# Fitting a minibinder to a bacterial HD domain

The target was a bacterial HD domain-containing protein, and the sequence used here may represent just one domain of it.

Target sequence: MNQAWNYDELWDEVAQQFHGGAHSIHGPRHWNRVLQFGLKIAEESGADLMVVKLFALFHDSRRENDGHDPEHGFRGAEFAKELRSAGKFSLDDAQFEKLHYACHWHTDQHHHDDVTIGTCWDADRLDLGRVYITPDPKFLNTAAAKRAATTGPDSFLD

Starting sequence of the 64-residue minibinder: QSLLSRENFTAAEIRRIYRRAHELAERAREGDEEAARELEELFKGSRNPVLIFIYYYVKNGPQA

Computed backbone of the complex, before any changes:
Amino acid sequence: MNQAWNYDELWDEVAQQFHGGAHSIHGPRHWNRVLQFGLKIAEESGADLMVVKLFALFHDSRRENDGHDPEHGFRGAEFAKELRSAGKFSLDDAQFEKLHYACHWHTDQHHHDDVTIGTCWDADRLDLGRVYITPDPKFLNTAAAKRAATTGPDSFLD
Amino acid sequence: QSLLSRENFTAAEIRRIYRRAHELAERAREGDEEAARELEELFKGSRNPVLIFIYYYVKNGPQA
């Protein structure tokens, strides 16, 4: 039997543990844009909305710095595992395997055939404008994200 | 050789650095060893988080 949980409360708990400063390029402002892009992509892609939402929250949550941090995807995935085990949110095993994989490998792999994992990675990559990079469709998985990169990611959210 | 040793850059400067880095990385992937060396020199010693992100992005593709 699972207790009800609340996404916004989970968000606040995760954000409190984020070690980056208020202006980190990997912090909660970035997470929120990934959330917004992911939900918009999922309208067309059919991705699992809860996995997409939890990816946005967890994927960069355990960064140790804004520079080179090649293990942060794994630490984010393991943090999600820890909080799930503590009852802070609920996912079934198949959903959690996708969340963990998406977080773990989001920096090491470009493409994935699973629509939910692909949507997660696309949502993250559409926020490259924060570092003055125009997203490149060749690094995107979904038709919606490829179109958004071509027409301008910020207009995609309007 | 500390072309990008500064820590503060304007948006216009960052965009120019990105375009140059992207060009060098494409040439390096095609086997141009001079471009690869030039790319490494361009970012040598940078401590700016945005420039560090750009460096790894042009070398490896998207990194969150």
């Amino acid at each position: 039997m699972n207790q009800a949980w609340n996404y916004d409360e989970l968000w606040d708990e995760v954000a409190q543990q984020f070690h980056g400063g208020a202006h980190s390029i990997h912090g909660p402002r970035h997470w929120n844009r990934v959330l917004q892009f992911g939900l918009k992509i999922a309208e067309e892609s059919g991705a699992d909305l809860m996995v997409v939402k939890l990816f946005a929250l967890f994927h960069d949550s355990r960064r140790e710095n804004d520079g080179h941090d090649p293990e942060h995807g794994f630490r984010g995935a393991e943090f999600a595992k820890e909080l799930r085990s503590a009852g802070k949110f609920s996912l079934d095993d198949a959903q959690f395997e996708k969340l963990h994989y998406a977080c773990h490998w989001h920096t090491d792999q470009h493409h994935h055939d699973d629509v939910t994992i692909g949507t997660c990675w696309d949502a993250d990559r559409l926020d490259l404008g924060r570092v003055y990079i125009t997203p490149d469709p060749k690094f995107l998985n979904t038709a919606a994200a490829k179109r958004a990169a071509t027409t301008g990611p910020d207009s995609f959210l309007d | 050789q500390s072309l990008l040793s500064r820590e503060n850059f304007t948006a216009a400067e960052i965009r120019r650095i990105y375009r140059r880095a992207h060009e060098l990385a494409e040439r390096a992937r095609e086997g141009d060893e001079e471009a690869a060396r030039e790319l490494e020199e361009l970012f040598k010693g940078s401590r700016n988080p945005v420039l560090i992100f750009i460096y790894y992005y042009v070398k490896n593709g998207p990194q969150a």

The site on the target was built mostly from loops. It included a hydrophobic patch formed by Leu128, Val131, Tyr132 and Ile133, a more polar stretch of Asp66, Gly67 and His68, and a group made up of His110, Arg125 and Phe139. In the starting design, binder helix 1 lay against target Tyr132 and Ile133, helix 3 spanned the patch and the polar stretch, and the C-terminal tail reached the His110 group.

All structures and effects described here came from computation, and none was measured in an experiment. Each mutant was made from, and compared with, the parent sequence, meaning the best design up to that point.

## The tail and the helices beside it

The first mutant combined Arg15→Ala in helix 1, Ile52→Phe in helix 3 and Pro62→Gln in the tail, and predicted binding was greatly reduced. In the parent, Arg15 had rested on target Tyr132, Ile52 on target Gly67, and Pro62 on target His110, Arg125 and Phe139. The mutant could not be placed reliably, so its contacts were unknown and no single replacement could be blamed.

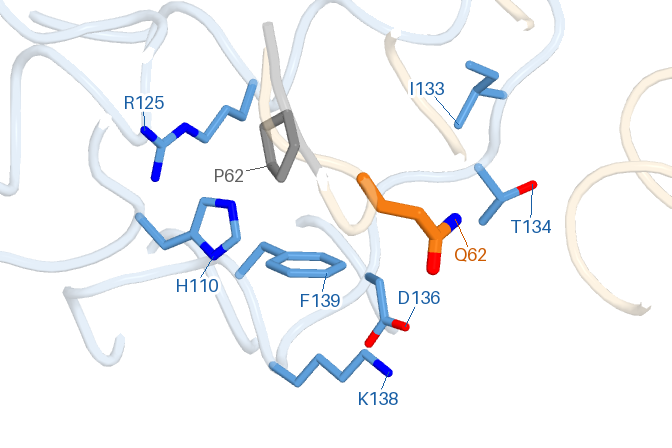
Pro62→Gln laid onto the parent's pose near target His110, Arg125 and Phe139, with the old side chain gray, the new one orange and target residues blue. Each close-up shows one of several predicted models, with close polar atoms joined by dashes; the text goes by what most predictions agree on, which may be fewer bonds.

Pairing Tyr18→Asp in helix 1 with Pro62→Val also reduced predicted binding sharply. Again, no dependable bound arrangement emerged. Tyr18 had leaned on target Ile133, a nonpolar partner poorly suited to a short, charged aspartate, while valine lacks the ring with which proline restrains a backbone. Either change may have contributed.

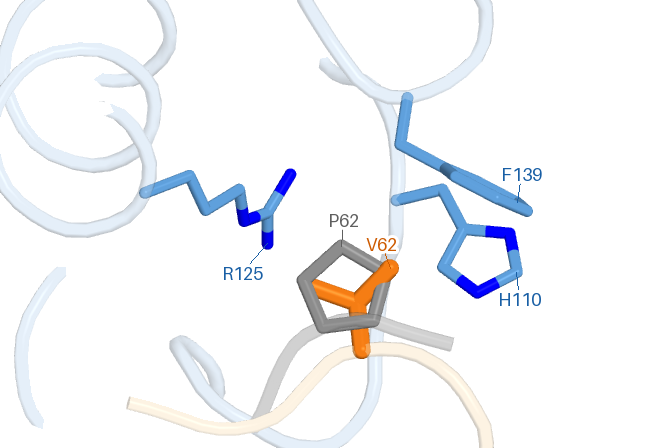
Pro62→Val beside target His110, Arg125 and Phe139.

With Gly61→Arg and Ala64→Glu, both in the tail, predicted binding was reduced. Gly61 had only grazed target His110 and Phe139, whereas arginine lay against Phe139 and formed a salt bridge with target Asp136. However, Ala64 had touched target His106 and hydrogen-bonded through its backbone to target His26 and Arg63, and glutamate found no lasting partner. Binder Phe53 also lost target Ile25, and Pro62 lost target Arg125. The new salt bridge apparently did not cover these losses.

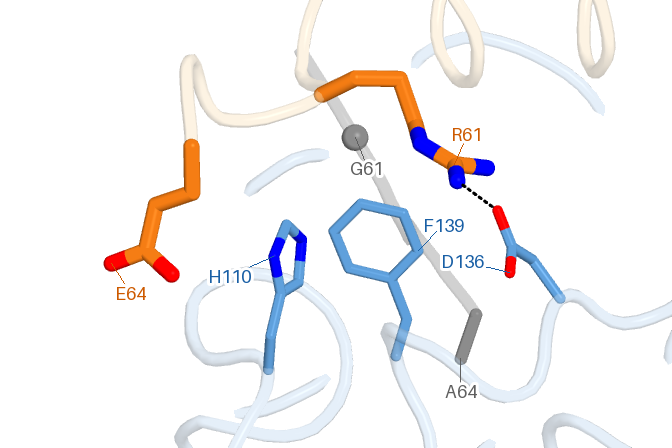
Gly61→Arg and Ala64→Glu with target His110, Asp136 and Phe139, the parent laid onto the new pose.

Gly61→Ser alongside the same Ala64→Glu likewise reduced predicted binding. Serine just brushed target His110, Glu64 traded alanine's contacts for a faint one with target Lys138, and Pro62 again left target Arg125. The shared glutamate was a natural suspect, although both mutants also removed glycine, whose flexibility may have helped the tail settle.

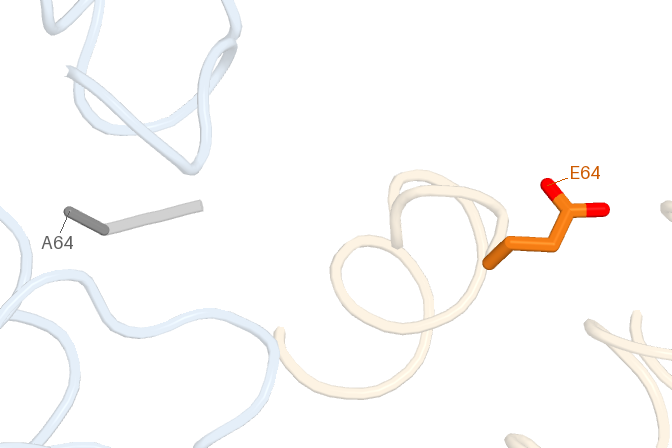
Ala64→Glu with the parent laid onto the new pose and no target residue near enough to be drawn.

## Helices 1 and 3 across the patch and the polar stretch

A mutant carrying Val50→Tyr and Phe53→Tyr in helix 3, plus Gly61→Leu, showed reduced predicted binding. Tyr50 kept valine's contacts with target Val131 and Tyr132 and added Ile25. Tyr53 stayed on target His26, Leu128, Val131 and Ile133 but gave up Ile25, and Leu61 met target Phe139. The binder shifted, and its Pro62 came away from target Arg125, so the extra bulk may have been accommodated at the expense of the overall fit.

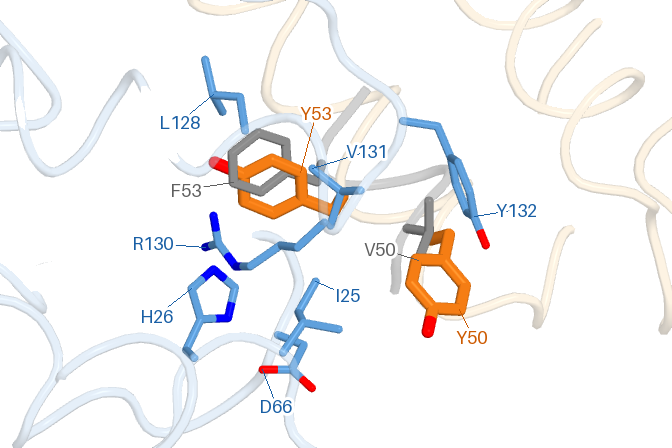
Val50→Tyr and Phe53→Tyr among target Ile25, His26, Leu128, Val131 and Tyr132.

After Tyr18→Val and Ile52→Asn, predicted binding was reduced. Position 18 switched from target Ile133 to Tyr132, and the polar asparagine scarcely reached target Gly67, where isoleucine had rested. As the binder moved, its Gln63 gained target His110, but Phe53 lost target Ile133 and Pro62 lost target Arg125. Both replacements removed nonpolar surface, which plausibly loosened the seating of the helices.

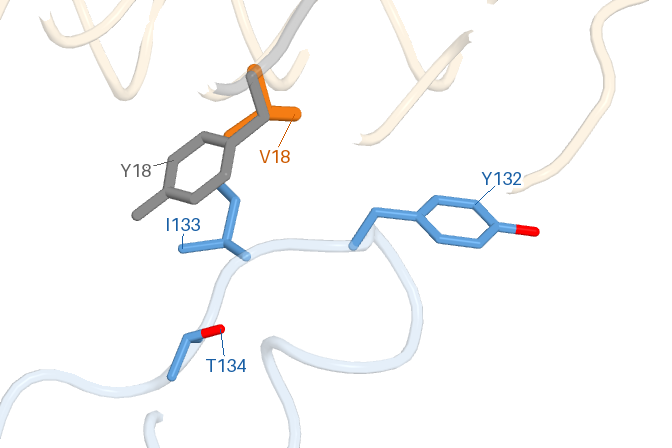
Tyr18→Val near target Tyr132, Ile133 and Thr134.

Pro49→His in helix 3, together with Gly61→Val, reduced predicted binding. Locally the changes looked attractive: histidine kept proline's contact with target Asp66 and added a hydrogen bond to it, while valine settled against target Phe139. Yet the binder shifted, and Pro62 once more parted from target Arg125. A new hydrogen bond may gain little when both partners must give up water to form it.

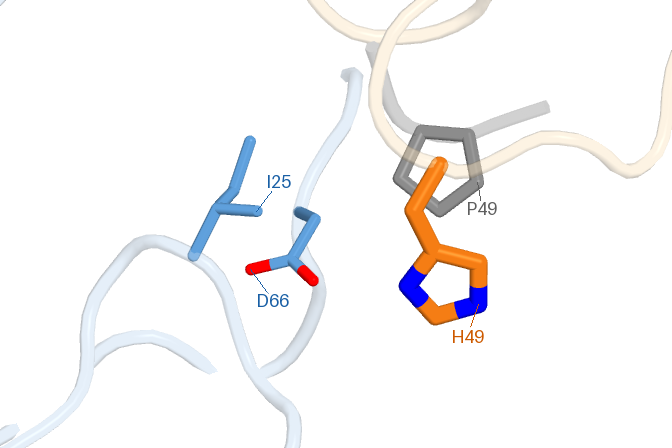
Pro49→His with target Ile25 and Asp66.

Ile14→Tyr in helix 1, together with Val50→Ile, improved predicted binding. The partners stayed the same, with position 14 on target Tyr132 and position 50 on target Val131 and Tyr132. An aromatic ring and one extra carbon may have covered this hydrophobic surface more fully, though their contributions could not be separated. Both replacements were carried forward in the new parent sequence.

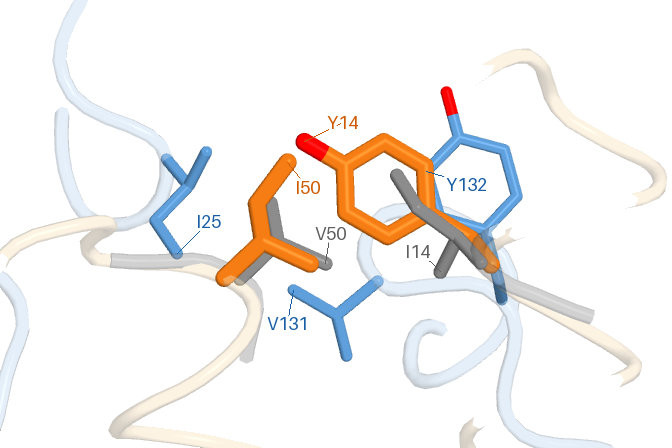
Ile14→Tyr and Val50→Ile with target Ile25, Val131 and Tyr132.

The next mutant introduced Glu26→Tyr in helix 1 and Ile52→His, and its predicted binding was reduced. Binder position 26 had no stable contact with the target in either form. His52 only skimmed target Gly67, and binder Pro49 lost target Asp66. Because glycine offers mostly backbone to rest against, isoleucine may have fitted there more closely than a polar ring could.

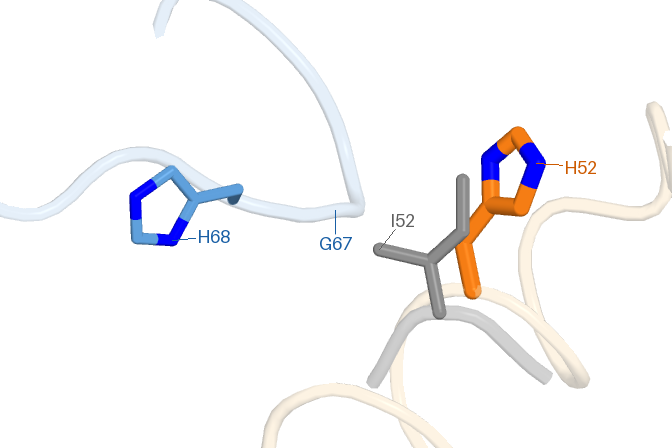
Ile52→His beside target Gly67 and His68.

## Around target Ile133 and Thr107

Combining Tyr18→Glu with Gln63→His in the tail led to reduced predicted binding. Glutamate still touched target Ile133, but it brought a charge to a hydrocarbon side chain that had faced an aromatic ring. Binder Gln63 had rested against target Thr107, which histidine hardly reached. Poorer chemistry at one position and a looser contact at the other could both have mattered.

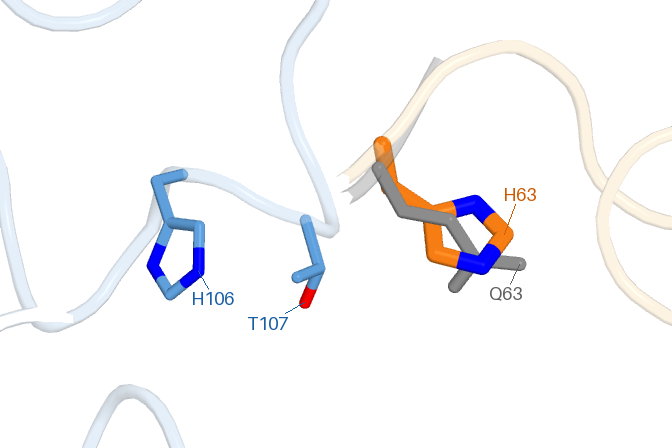
Gln63→His near target His106 and Thr107.

When Ile54→Tyr in helix 3 accompanied Gln63→Tyr, predicted binding was reduced. Position 54 remained on target Ile133, while Tyr63 exchanged the contact with target Thr107 for glancing ones along Thr107 to His110, Arg125 and Leu128. Binder Tyr18 gained target Tyr132 and a hydrogen bond to the backbone of target Val131, but Arg15 lost target Tyr132. These mixed changes gave no clear explanation.

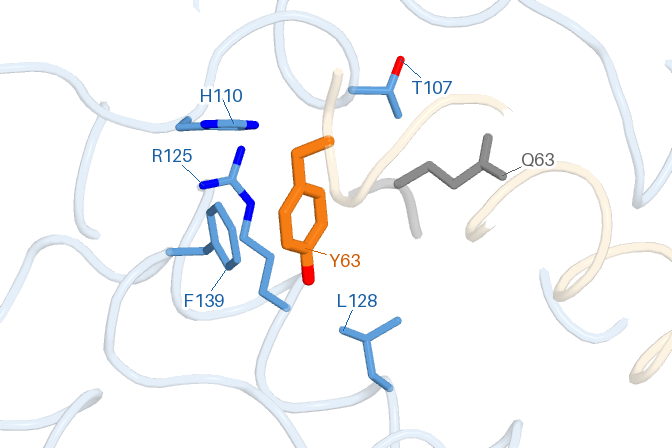
Gln63→Tyr with target Thr107, His110, Arg125, Leu128 and Phe139, the parent laid onto the new pose.

## The helical faces over target Leu128 to Ile133

Three replacements in helix 1, Tyr14→Met, Arg16→Glu and Glu26→Gln, gave improved predicted binding. Methionine lay on target Tyr132 as tyrosine had, and binder positions 16 and 26 had no persistent target contact before or after, so the contacts did not explain the gain. A flexible methionine may have fitted the ring better, or the altered charges may have helped. All three passed into the parent sequence.

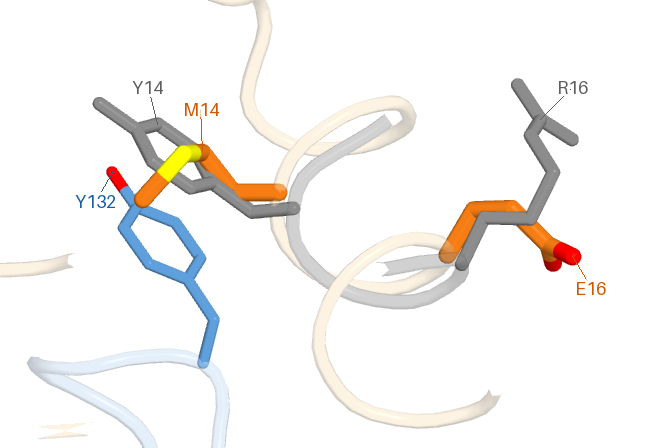
Tyr14→Met and Arg16→Glu with target Tyr132.

Phe53→Lys and Tyr57→Glu in helix 3, joined by Gly61→Leu, greatly reduced predicted binding. In the parent, Phe53 had nestled among target His26, Leu128, Val131 and Ile133, Tyr57 had covered target Leu128 and Ile133, and Gly61 had made only light contact. No reliable placement was found for the mutant. The likeliest cause was the exchange of aromatic rings for charged groups, which are costly to bury against a hydrophobic patch.

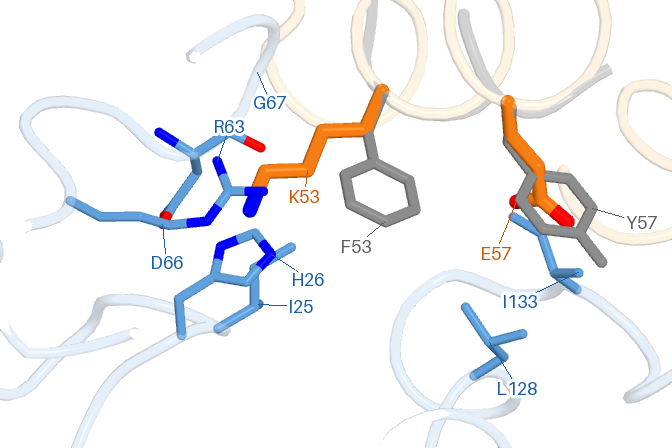
Phe53→Lys and Tyr57→Glu laid onto the parent's pose, with target residues including Ile25, His26, Leu128 and Ile133.

Glu7→Lys in the N-terminal loop came with Met14→Lys and His22→Ala in helix 1, and predicted binding was reduced. Position 7 stayed clear of the target, and Lys14 did not keep methionine's hold on target Tyr132. Ala22, unlike histidine, reached target Tyr132 and Ile133, and binder Arg19 also met Tyr132. Meanwhile, binder Ala11, Tyr18 and Ile50 lost target Tyr132, Ile133 and Val131, respectively. Contact had moved along helix 1, apparently to a less favorable arrangement.

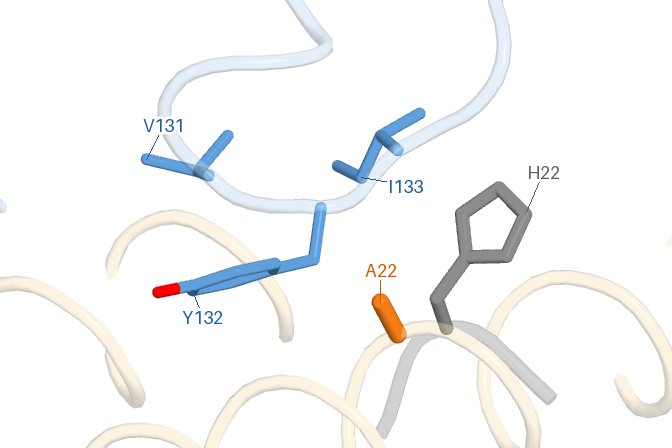
His22→Ala near target Val131, Tyr132 and Ile133, the parent laid onto the new pose.

For the mutant with Arg15→Leu, Tyr18→Asp and Ile52→Val, the reduction in predicted binding was large. Leucine preserved arginine's contact with target Tyr132. In this parent, however, Tyr18 touched both target Tyr132 and Ile133, and aspartate kept only Ile133. Similarly, Ile52 touched target Gly67 and His68, and valine kept only Gly67. Binder Ala11 and Ile50 also lost target Tyr132. Shorter side chains and a charge beside the patch probably both played a part.

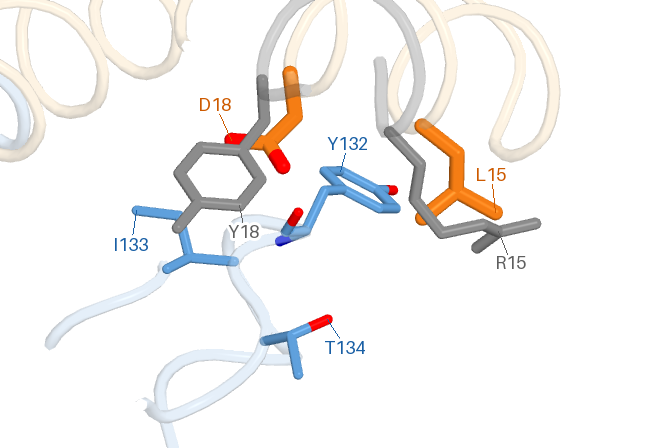
Arg15→Leu and Tyr18→Asp with target Tyr132, Ile133 and Thr134.

Met14→Lys with Tyr18→Glu reduced predicted binding severely. Glu18 stayed against target Tyr132 and even hydrogen-bonded to it, but no longer reached target Ile133. Lys14 had no stable target partner, and binder Ala11 and Arg15 also came off target Tyr132. The hydrogen bond seemed a poor substitute for the side chains that had surrounded that ring.

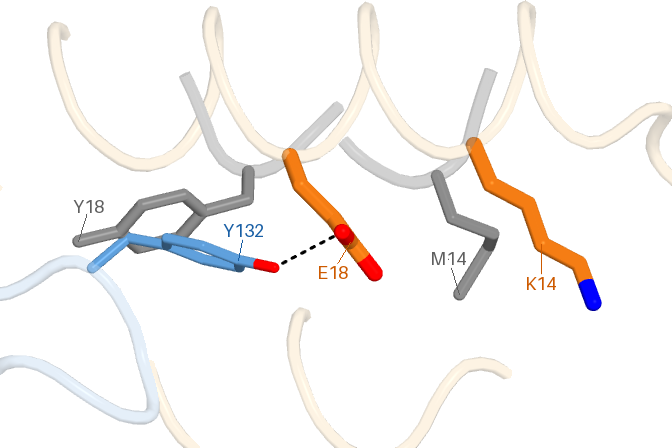
Met14→Lys and Tyr18→Glu with target Tyr132, the parent laid onto the new pose.

Where Tyr18→Glu was instead paired with His22→Ala, predicted binding was reduced. Glu18 again kept target Tyr132 and lost Ile133. Binder Ala22 and Arg19 gained contact with target Tyr132, while Ala11, Met14 and Arg15 lost it. As in the other Ala22 mutant, later turns of the helix took over, which may have partly offset the loss of the earlier ones.

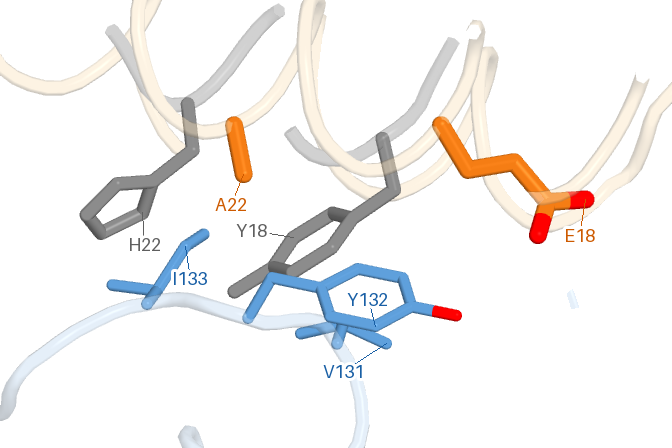
Tyr18→Glu and His22→Ala with target Val131, Tyr132 and Ile133, the parent laid onto the new pose.

## The interface as a whole

The best design was the parent sequence carrying Ile14→Met (by way of tyrosine), Arg16→Glu, Glu26→Gln and Val50→Ile. Its predicted binding was greatly improved over the start, and its interface was modelled with confidence.

Final sequence: QSLLSRENFTAAEMREIYRRAHELAQRAREGDEEAARELEELFKGSRNPILIFIYYYVKNGPQA

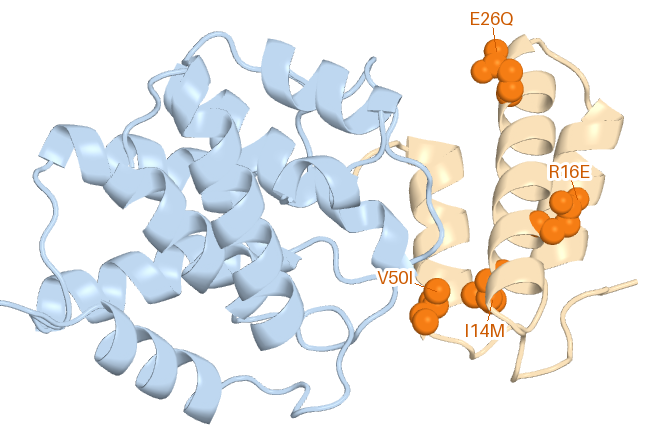
The final complex, with the target pale blue, the binder pale orange and the side chains that differ from the start as orange spheres.

The predictions favored a binder that covered the target's hydrophobic patch from both helices, although replacements always came in groups, so each positional preference was an inference. On helix 1, Ala11, Met14, Arg15 and Tyr18 surrounded target Tyr132, with an uncharged, largely nonpolar side chain preferred at 14 and tyrosine at 18. On helix 3, the patch suited aliphatic Ile50 and Ile54 and aromatic Phe53 and Tyr57, while Pro49, Ile52 and Tyr56 lined the target's polar stretch. Toward the C terminus, the favored binder kept a flexible Gly61, Pro62 against target His110, Arg125 and Phe139, and Gln63 hydrogen-bonded to target Arg63. The backbones of its Asn60 and Ala64 bonded to target His110 and Thr107, respectively.

The predictions argued against charges at binder positions 14, 18, 53, 57 and 64, against shorter, polar or aromatic substitutes for Ile52, and against disturbing the tail. They also discouraged adding a hydrogen bond or salt bridge at the cost of close contacts already in place.